Mutations in a minibinder designed against a DUF4258 domain-containing protein

The target, a DUF4258 domain-containing protein from Enhygromyxa salina, has the sequence: MFDGEPFSPAHAKRIIRTCLGAGGVVIFTKHARVELANDQMTEQDALNVLRGGIVTHDGYQGSSHRYQVNTSRFCVVVAFDSKTETIVVTAWRRS

The starting design, an 86-residue minibinder, has the sequence: RRSGPRTLYIAGPEGGLFIEFFSPAAEARFFRVARRLSRELAGRFPRRSPREVRERIREAFAEVDPAASRLSDAALRILLAYILRQ

Computed backbone of the complex, before any changes:
Amino acid sequence: MFDGEPFSPAHAKRIIRTCLGAGGVVIFTKHARVELANDQMTEQDALNVLRGGIVTHDGYQGSSHRYQVNTSRFCVVVAFDSKTETIVVTAWRRS
Amino acid sequence: RRSGPRTLYIAGPEGGLFIEFFSPAAEARFFRVARRLSRELAGRFPRRSPREVRERIREAFAEVDPAASRLSDAALRILLAYILRQ
């Protein structure tokens, strides 16, 4: 797994910011795409959450550490594949 | 373009590029080309203009997906940023 996990919220936020910088990568899994559609969220909505939301560690599941990124309207759950790749695992509308 | 089972978002300075993969094979081909270009562009000679580099990227991806021949300059700049980080 990615060395140094679980990351503090601040460290995880820095990694997300790096993945959103030029040449960085966000991957939407099949499950995440289904969850986004079910909640009438776009992939751009999820990216905006990653850019501006509040990060907390969500625990360890399925061989990876998970982090929630929350705004008032949405939650996006991510895992990290590397310092330049963020994987969106699931998402939902909070309000 | 059509919706696939996974979506890759590549960030750029003024937005990003969404790439949808129709199959695991298509996804593997994309990453193989990107890796090849990363090694090629790290090569020492000869020096190329930014336009020549972007056209090389277009050509390489068009070999595995003809739709890549229609990529905009903006999309090519995003792909270059990605390739250089590999």

The site centers on the target strand from G23 to F28, the preceding residues L20 to A22, and nearby helical residues including R33, E43 and L47. In the starting design, the binder's first strand pairs with the target strand through the backbones of T7, Y9 and A11. Its second strand adds F18 and E20, and its fourth helix adds Y82 and R85. Below, target residues are always labeled as such, and all others belong to the binder.

All structures and effects described here come from computation, not from experiment. Each trial is made on, and compared with, the best design so far, called the template.

Trial 1 introduces G4E in a loop where glycine has no steady contact with the target. For binding to the target, the mutation is predicted to be beneficial. E4 rests against target K30 and R6 gains contact with target I27, while T7 loses its hydrogen bond and packing with target E43. An acidic side chain probably suits this basic patch, although no salt bridge appears. G4E is carried forward.

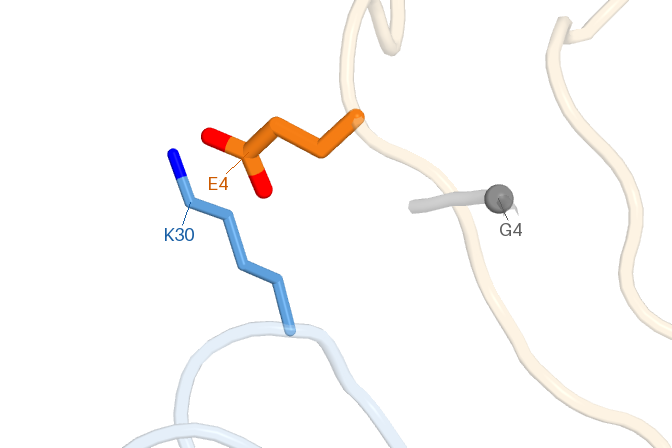
G4E near target K30, with the old binder overlaid on the new pose; in close-ups the old side chain is gray, the new one orange and target residues blue. In every panel, a dashed line is a polar contact in that particular model; only those that persist from model to model count as bonds in the text.

Trial 2 combines F45L and Y82F. F45 lies in a loop without steady target contact, and Y82 lies against target V25. If both mutations are made, binding is predicted to be better. L45 also stays off the target, and F82 keeps the V25 contact. Removing a hydroxyl may suit this nonpolar spot, but the contacts do not explain the gain or assign it to either mutation. Both enter the template.

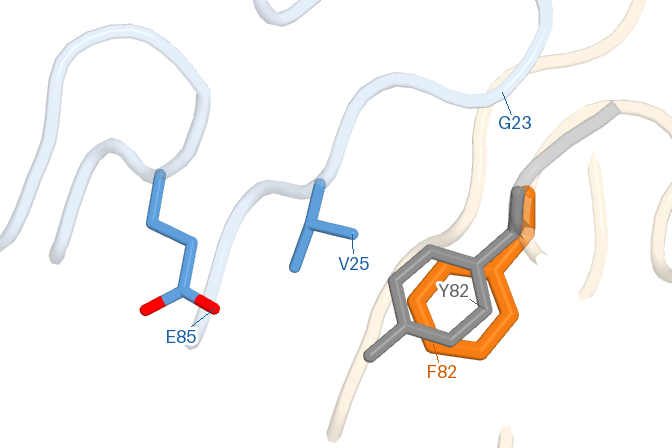
Y82F with target G23, V25 and E85.

Trial 3 tests E20P, replacing a second-strand glutamate that forms a salt bridge with target R33. In the model, the mutation renders the binder neither more nor less potent at binding the target. P20 makes no lasting contact, so the salt bridge appears dispensable, perhaps because an exposed ion pair gains little over contact with water. The template retains E20.

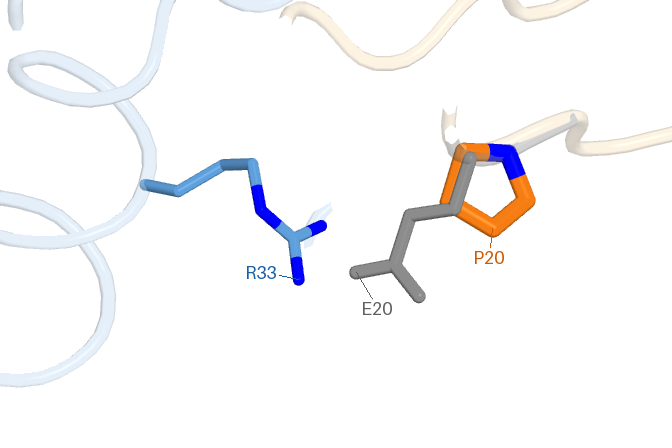
E20P with target R33.

Trial 4 pairs I10S with A11Q in the first strand. I10 touches target G23, while A11 sits against target L20 and forms backbone hydrogen bonds with target G23 and G24. For binding, the pair is predicted to be strongly detrimental. The binder adopts a different pose in which neither new residue holds a contact. Polar side chains may be poorly suited to this end of the strand, and the pair is discarded.

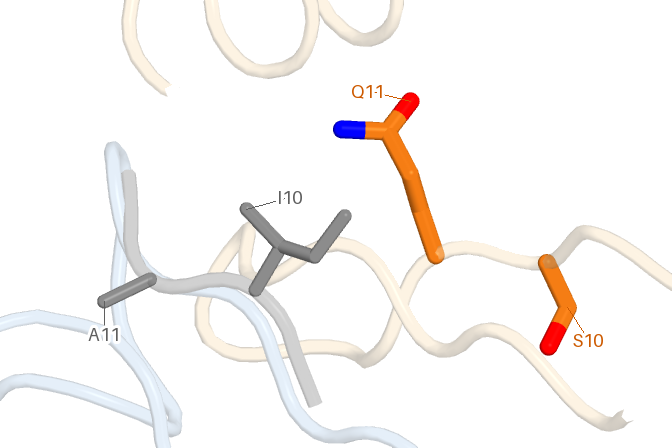
I10S and A11Q, with the old binder overlaid on the new pose.

Trial 5 makes F18P and R85Y. F18 lies against target E43 and L47. R85 touches target G23 and hydrogen-bonds to the backbone of target T18, G21 and A22. With these mutations, binding is expected to be much poorer, and no reliable pose emerges. Proline could disrupt the second strand, and tyrosine cannot reproduce arginine's array of hydrogen-bond donors. Either could be responsible, and neither is kept.

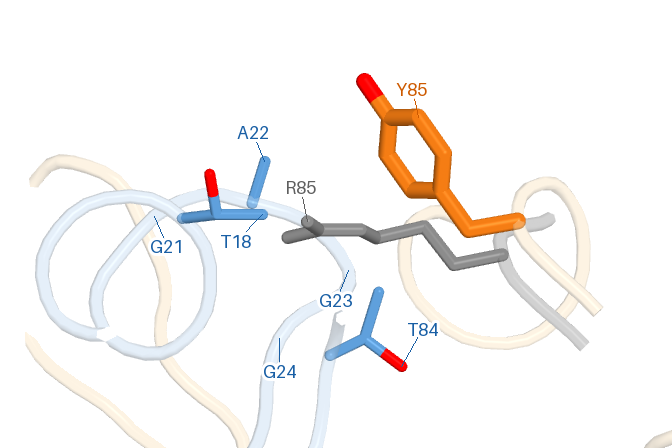
R85Y with target T18, G21 to G24 and T84.

Trial 6 changes only the isoleucine that touches target G23, through I10T. The mutation is predicted to render the binder far less potent at binding, and the complex can no longer be modeled with confidence. Threonine retains the branched shape that favors strands, so the likely problem is its smaller size or its polarity. I10 remains.

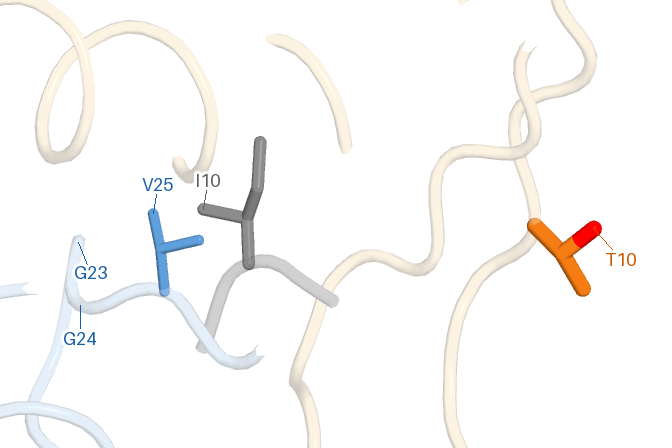
I10T overlaid on the template's pose, with target G23, G24 and V25.

Trial 7 combines E4P and F82W, at residues that contact target K30 and V25, respectively. The computed effect on binding is strongly detrimental. The pose shifts and both contacts disappear, as do those of R6 with target I27, I10 with target G23 and R85 with target T18. Proline removes the charge and stiffens the loop, while tryptophan may be too bulky beside V25. The effects are not separated, and the template stands.

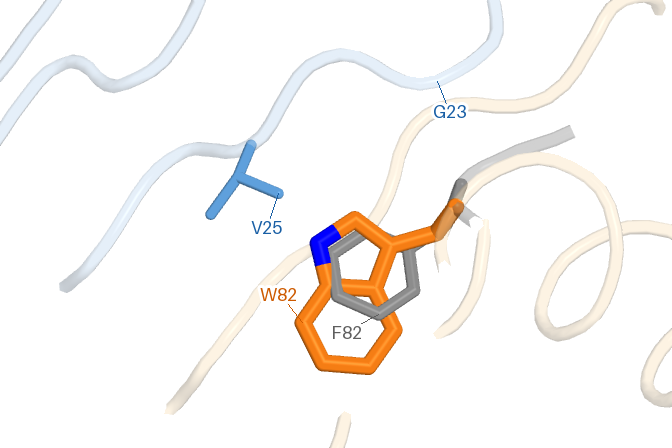
F82W with target G23 and V25.

Trial 8 reverses two charges with E4R and E20R, at the glutamates that meet target K30 and R33. If both are made, binding is likely to be much poorer. R4 has no steady partner, and R20 only grazes target L20 to G23. Y9 and I10 lose their packing on target V26 and G23. Since E20P is tolerated, loss of the salt bridge seems an insufficient explanation, and repulsion from the basic patch may contribute. The variant is set aside.

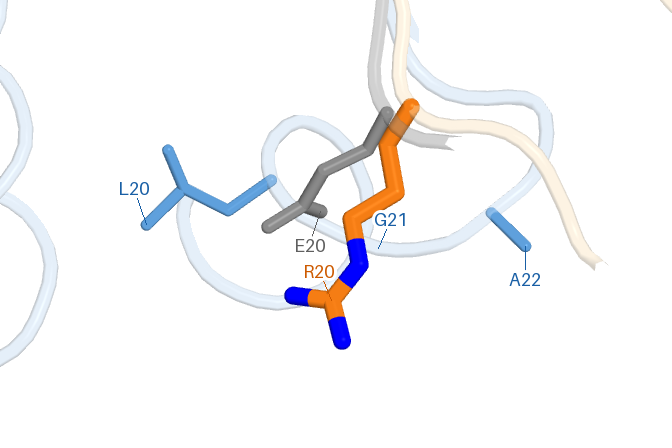
E20R near target L20, G21 and A22, with the old binder overlaid on the new pose.

Trial 9 introduces R6S and R85E. R6 leans on target I27, and R85 binds the target backbone at T18, G21 and A22. Together, the mutations are expected to render the binder far less potent at binding, leaving no dependable pose. Serine has little reach toward I27, and glutamate cannot donate hydrogen bonds to backbone carbonyls. Either loss could matter, and both arginines stay.

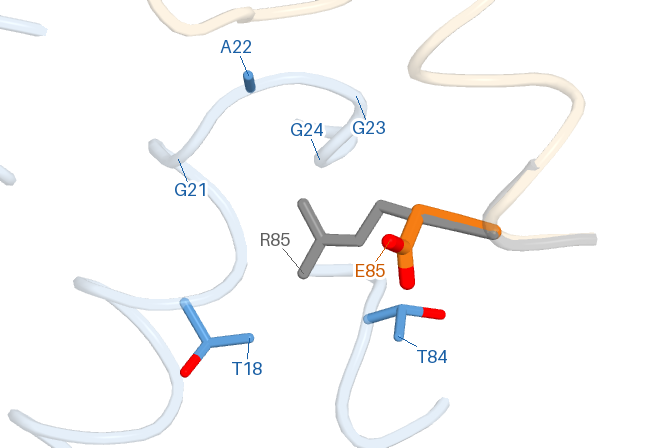
R85E overlaid on the template's pose, with target T18, G21 to G24 and T84.

Trial 10 pairs G12M with R85N. G12, in the loop after the first strand, just brushes target A22, while R85 binds the neighboring target backbone. For binding, the pair is predicted to be detrimental. M12 and P13 now contact target A22, but N85 hydrogen-bonds to the backbone of target G23 in place of arginine's partners. The added packing may not compensate for the shorter side chain at 85. Neither mutation is adopted.

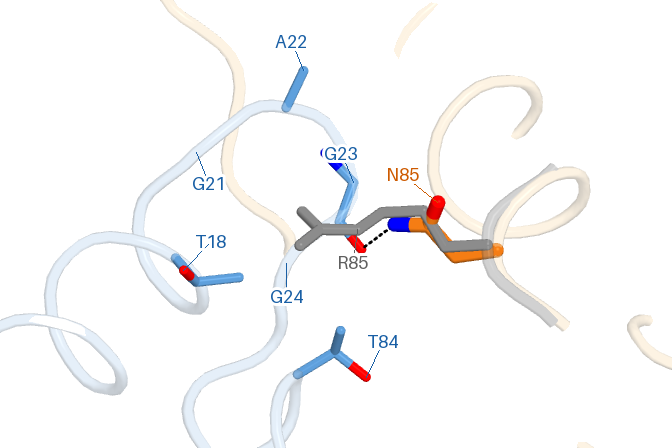
R85N with target T18, G21 to G24 and T84.

Trial 11 tests A11L, enlarging the residue that lies against target L20 and pairs with target G23 and G24. If this mutation is made, binding is likely to be poorer. L11 preserves those interactions, but Y9 no longer packs against target V26, nor I10 against target G23. The larger side chain may slightly unseat its neighbors. The template is unchanged.

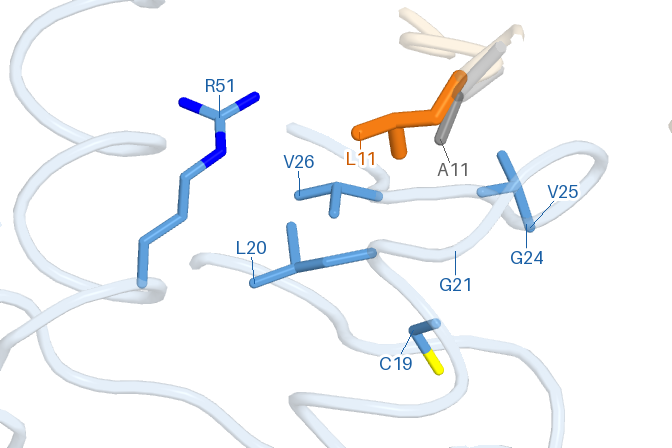
A11L with target C19, L20, G21, G24 to V26 and R51.

Trial 12 replaces the same alanine through A11P. The mutation is predicted to render the binder far less potent at binding. P11 touches target L20, G21 and G24, but the backbone hydrogen bonds are gone. So are the contacts of E4 with target K30, I10 with target G23 and R85 with target T18. Proline has no amide hydrogen and fits poorly in strands, which probably breaks the pairing here. It is not retained.

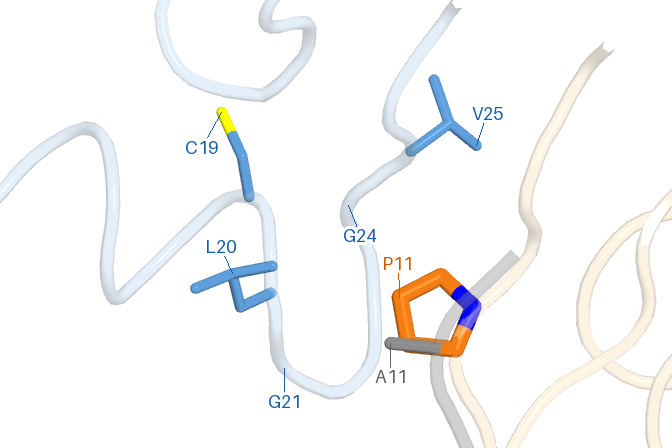
A11P with target C19, L20, G21, G24 and V25.

Trial 13 combines E4K and F31V. E4 rests on target K30, and F31, in the first helix, makes only glancing contact with target E85. For binding, the combination is computed to be strongly detrimental, and the binder's placement becomes uncertain. Lysine may be repelled by K30, although valine could also weaken the binder's own packing. Both mutations are dropped.

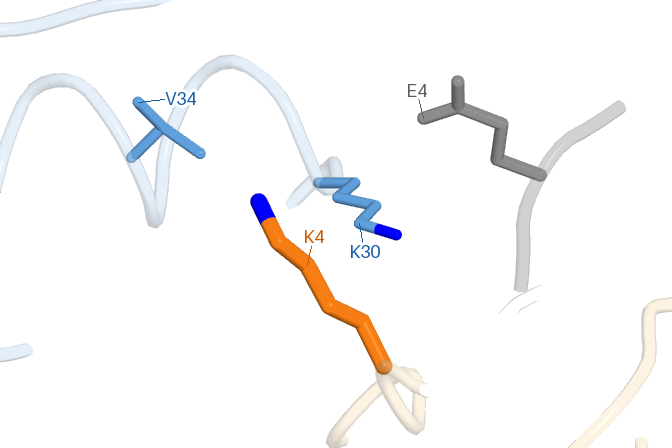
E4K overlaid on the template's pose, with target K30 and V34.

Trial 14 makes A11L together with F31R, changing the alanine beside target L20 and the phenylalanine at the edge of target E85. If both are made, binding is predicted to be better. R31 forms a salt bridge with target E85, and L11 contacts target L20 and G24 while maintaining the strand pairing. R85 gains target T84 but loses its bond to target T18, and Y9 and I10 lose the same packing as in trial 11. Because A11L alone is unfavorable on the same template, F31R makes the difference, probably through its new ion pair. Whether leucine helps once R31 is present is untested. Both are carried forward.

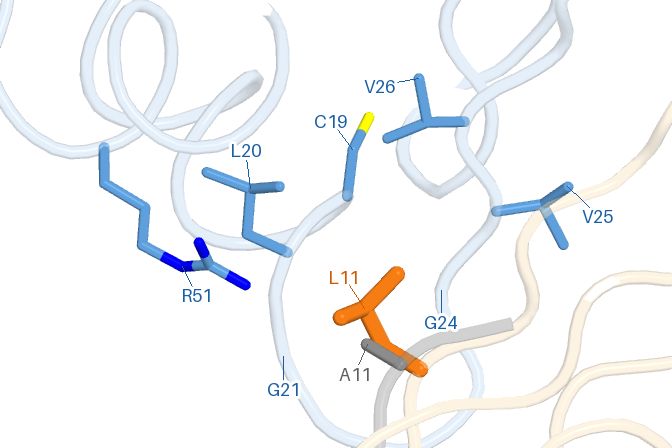
A11L with target C19, L20, G21, G24 to V26 and R51.

Trial 15 tests S38A at a first-helix serine with no persistent target contact. In the model, the mutation renders the binder neither more nor less potent at binding. A38 likewise stays off the target, which probably explains the tolerance. Elsewhere, E4 gains hydrogen bonds to the backbone of target K30 and H31, without evident benefit. S38 stays.

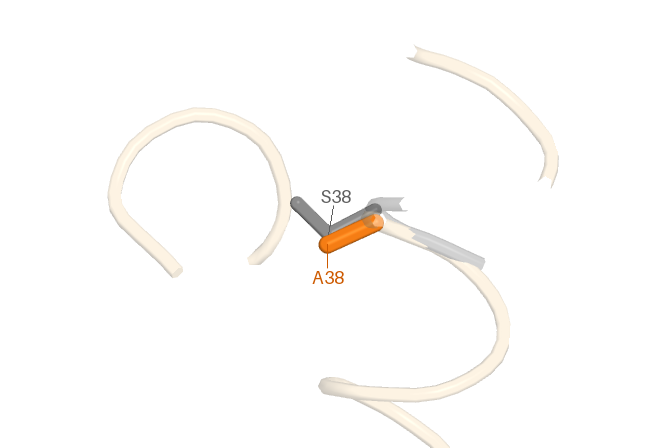
S38A in the binder's first helix.

Trial 16 introduces R6W and F82N at residues that cover target I27 and V25, respectively. For binding, the pair is predicted to be strongly detrimental, and no credible pose is obtained. Asparagine offers little nonpolar surface to V25, and tryptophan may not fit where the flexible arginine lies. The cause is unresolved, and neither is kept.

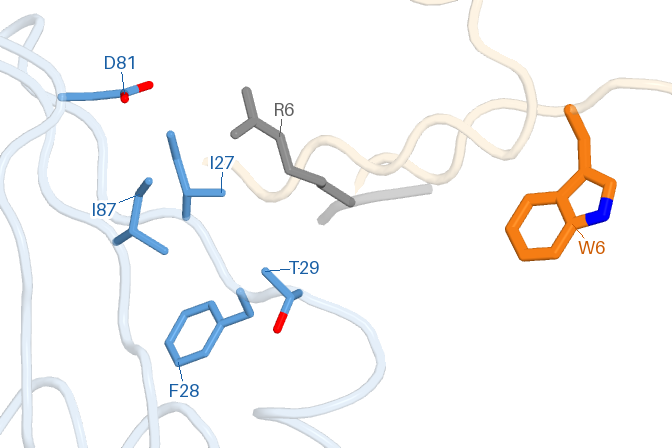
R6W overlaid on the template's pose, with target I27 to T29, D81 and I87.

Trial 17 pairs I10L with Q86M. In the current template, I10 only skims target G24 and V25, and the terminal Q86 skims target E85. With both mutations, binding is likely to be comparable. L10 settles against target V25, while M86 has no steady contact. Set against I10T, this suggests that position 10 needs nonpolar bulk more than a particular shape. The template does not change.

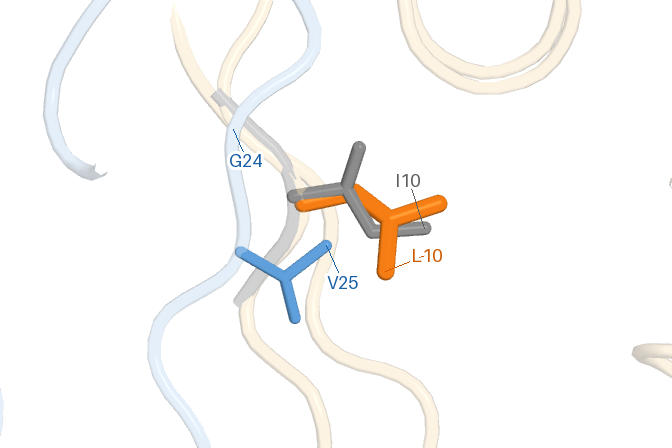
I10L with target G24 and V25.

Trial 18 combines E4R and E20Q. E4 now lies in light contact with target K30 and H31, and E20 still pairs with target R33. The mutations are expected to render the binder far less potent at binding. The pose changes, with R4 making no steady contact and Q20 hydrogen-bonding to the backbone of target L20. Given the tolerance of E20P, the positive charge at 4 is the likelier cause, though it is never tested alone. Both glutamates remain.

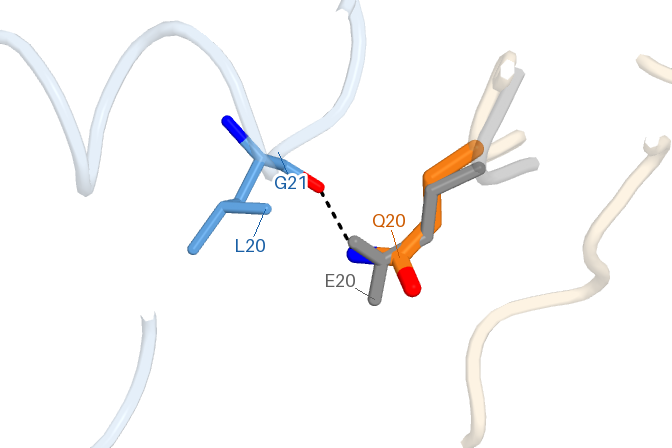
E20Q near target L20 and G21, with the old binder overlaid on the new pose.

Trial 19 makes Y9L and L11I in the first strand. Y9 pairs with the backbone of target V26 and touches target L47, while L11 pairs with target G23 and G24 and lies against target L20. For binding, the two are predicted to be strongly detrimental, and no well-defined complex results. Leucine may fall short of L47, or isoleucine's branch may crowd the paired backbones. Neither is adopted.

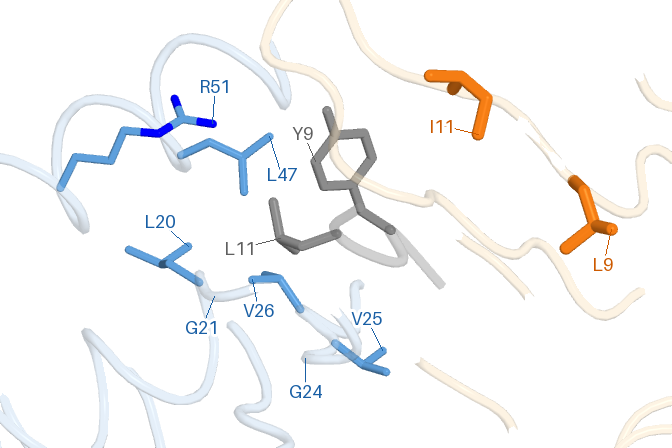
Y9L and L11I overlaid on the template's pose, with target L20, G21, G24 to V26, L47 and R51.

The best design overall is that of trial 14, which carries G4E, A11L, F31R, F45L and Y82F. Its interface is modeled with confidence, and it is predicted to bind far better than the starting design. Its sequence is: RRSEPRTLYILGPEGGLFIEFFSPAAEARFRRVARRLSRELAGRLPRRSPREVRERIREAFAEVDPAASRLSDAALRILLAFILRQ

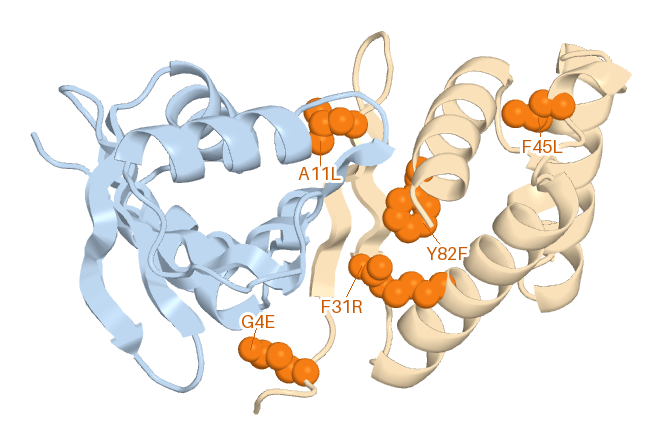
The final complex, with the target pale blue, the binder pale orange and the side chains that differ from the start as orange spheres.

The predictions favor a binder that pairs a strand with target G23 to F28 through the backbones of positions 7, 9 and 11. Nonpolar surface surrounds this pairing, with L8 and F82 on target V25, L8 and the stem of R6 on target I27, and Y9 on target L47. Position 10 favors isoleucine or leucine. Position 11 accepts alanine, or leucine in the company of R31. At the edges, the models favor glutamate at 4 near target K30, arginine at 31 opposite target E85, and arginine at 85 to reach the backbone around target A22. The salt bridge from E20 to target R33 appears optional.

The clearest substitutions to avoid are proline at 11 and threonine at 10, each predicted to be very costly by itself. Positive charge at 4, replacement of R6, Y9, F18 or R85, and tryptophan or asparagine at 82 also accompany poorer predicted binding, although each is seen only alongside another mutation.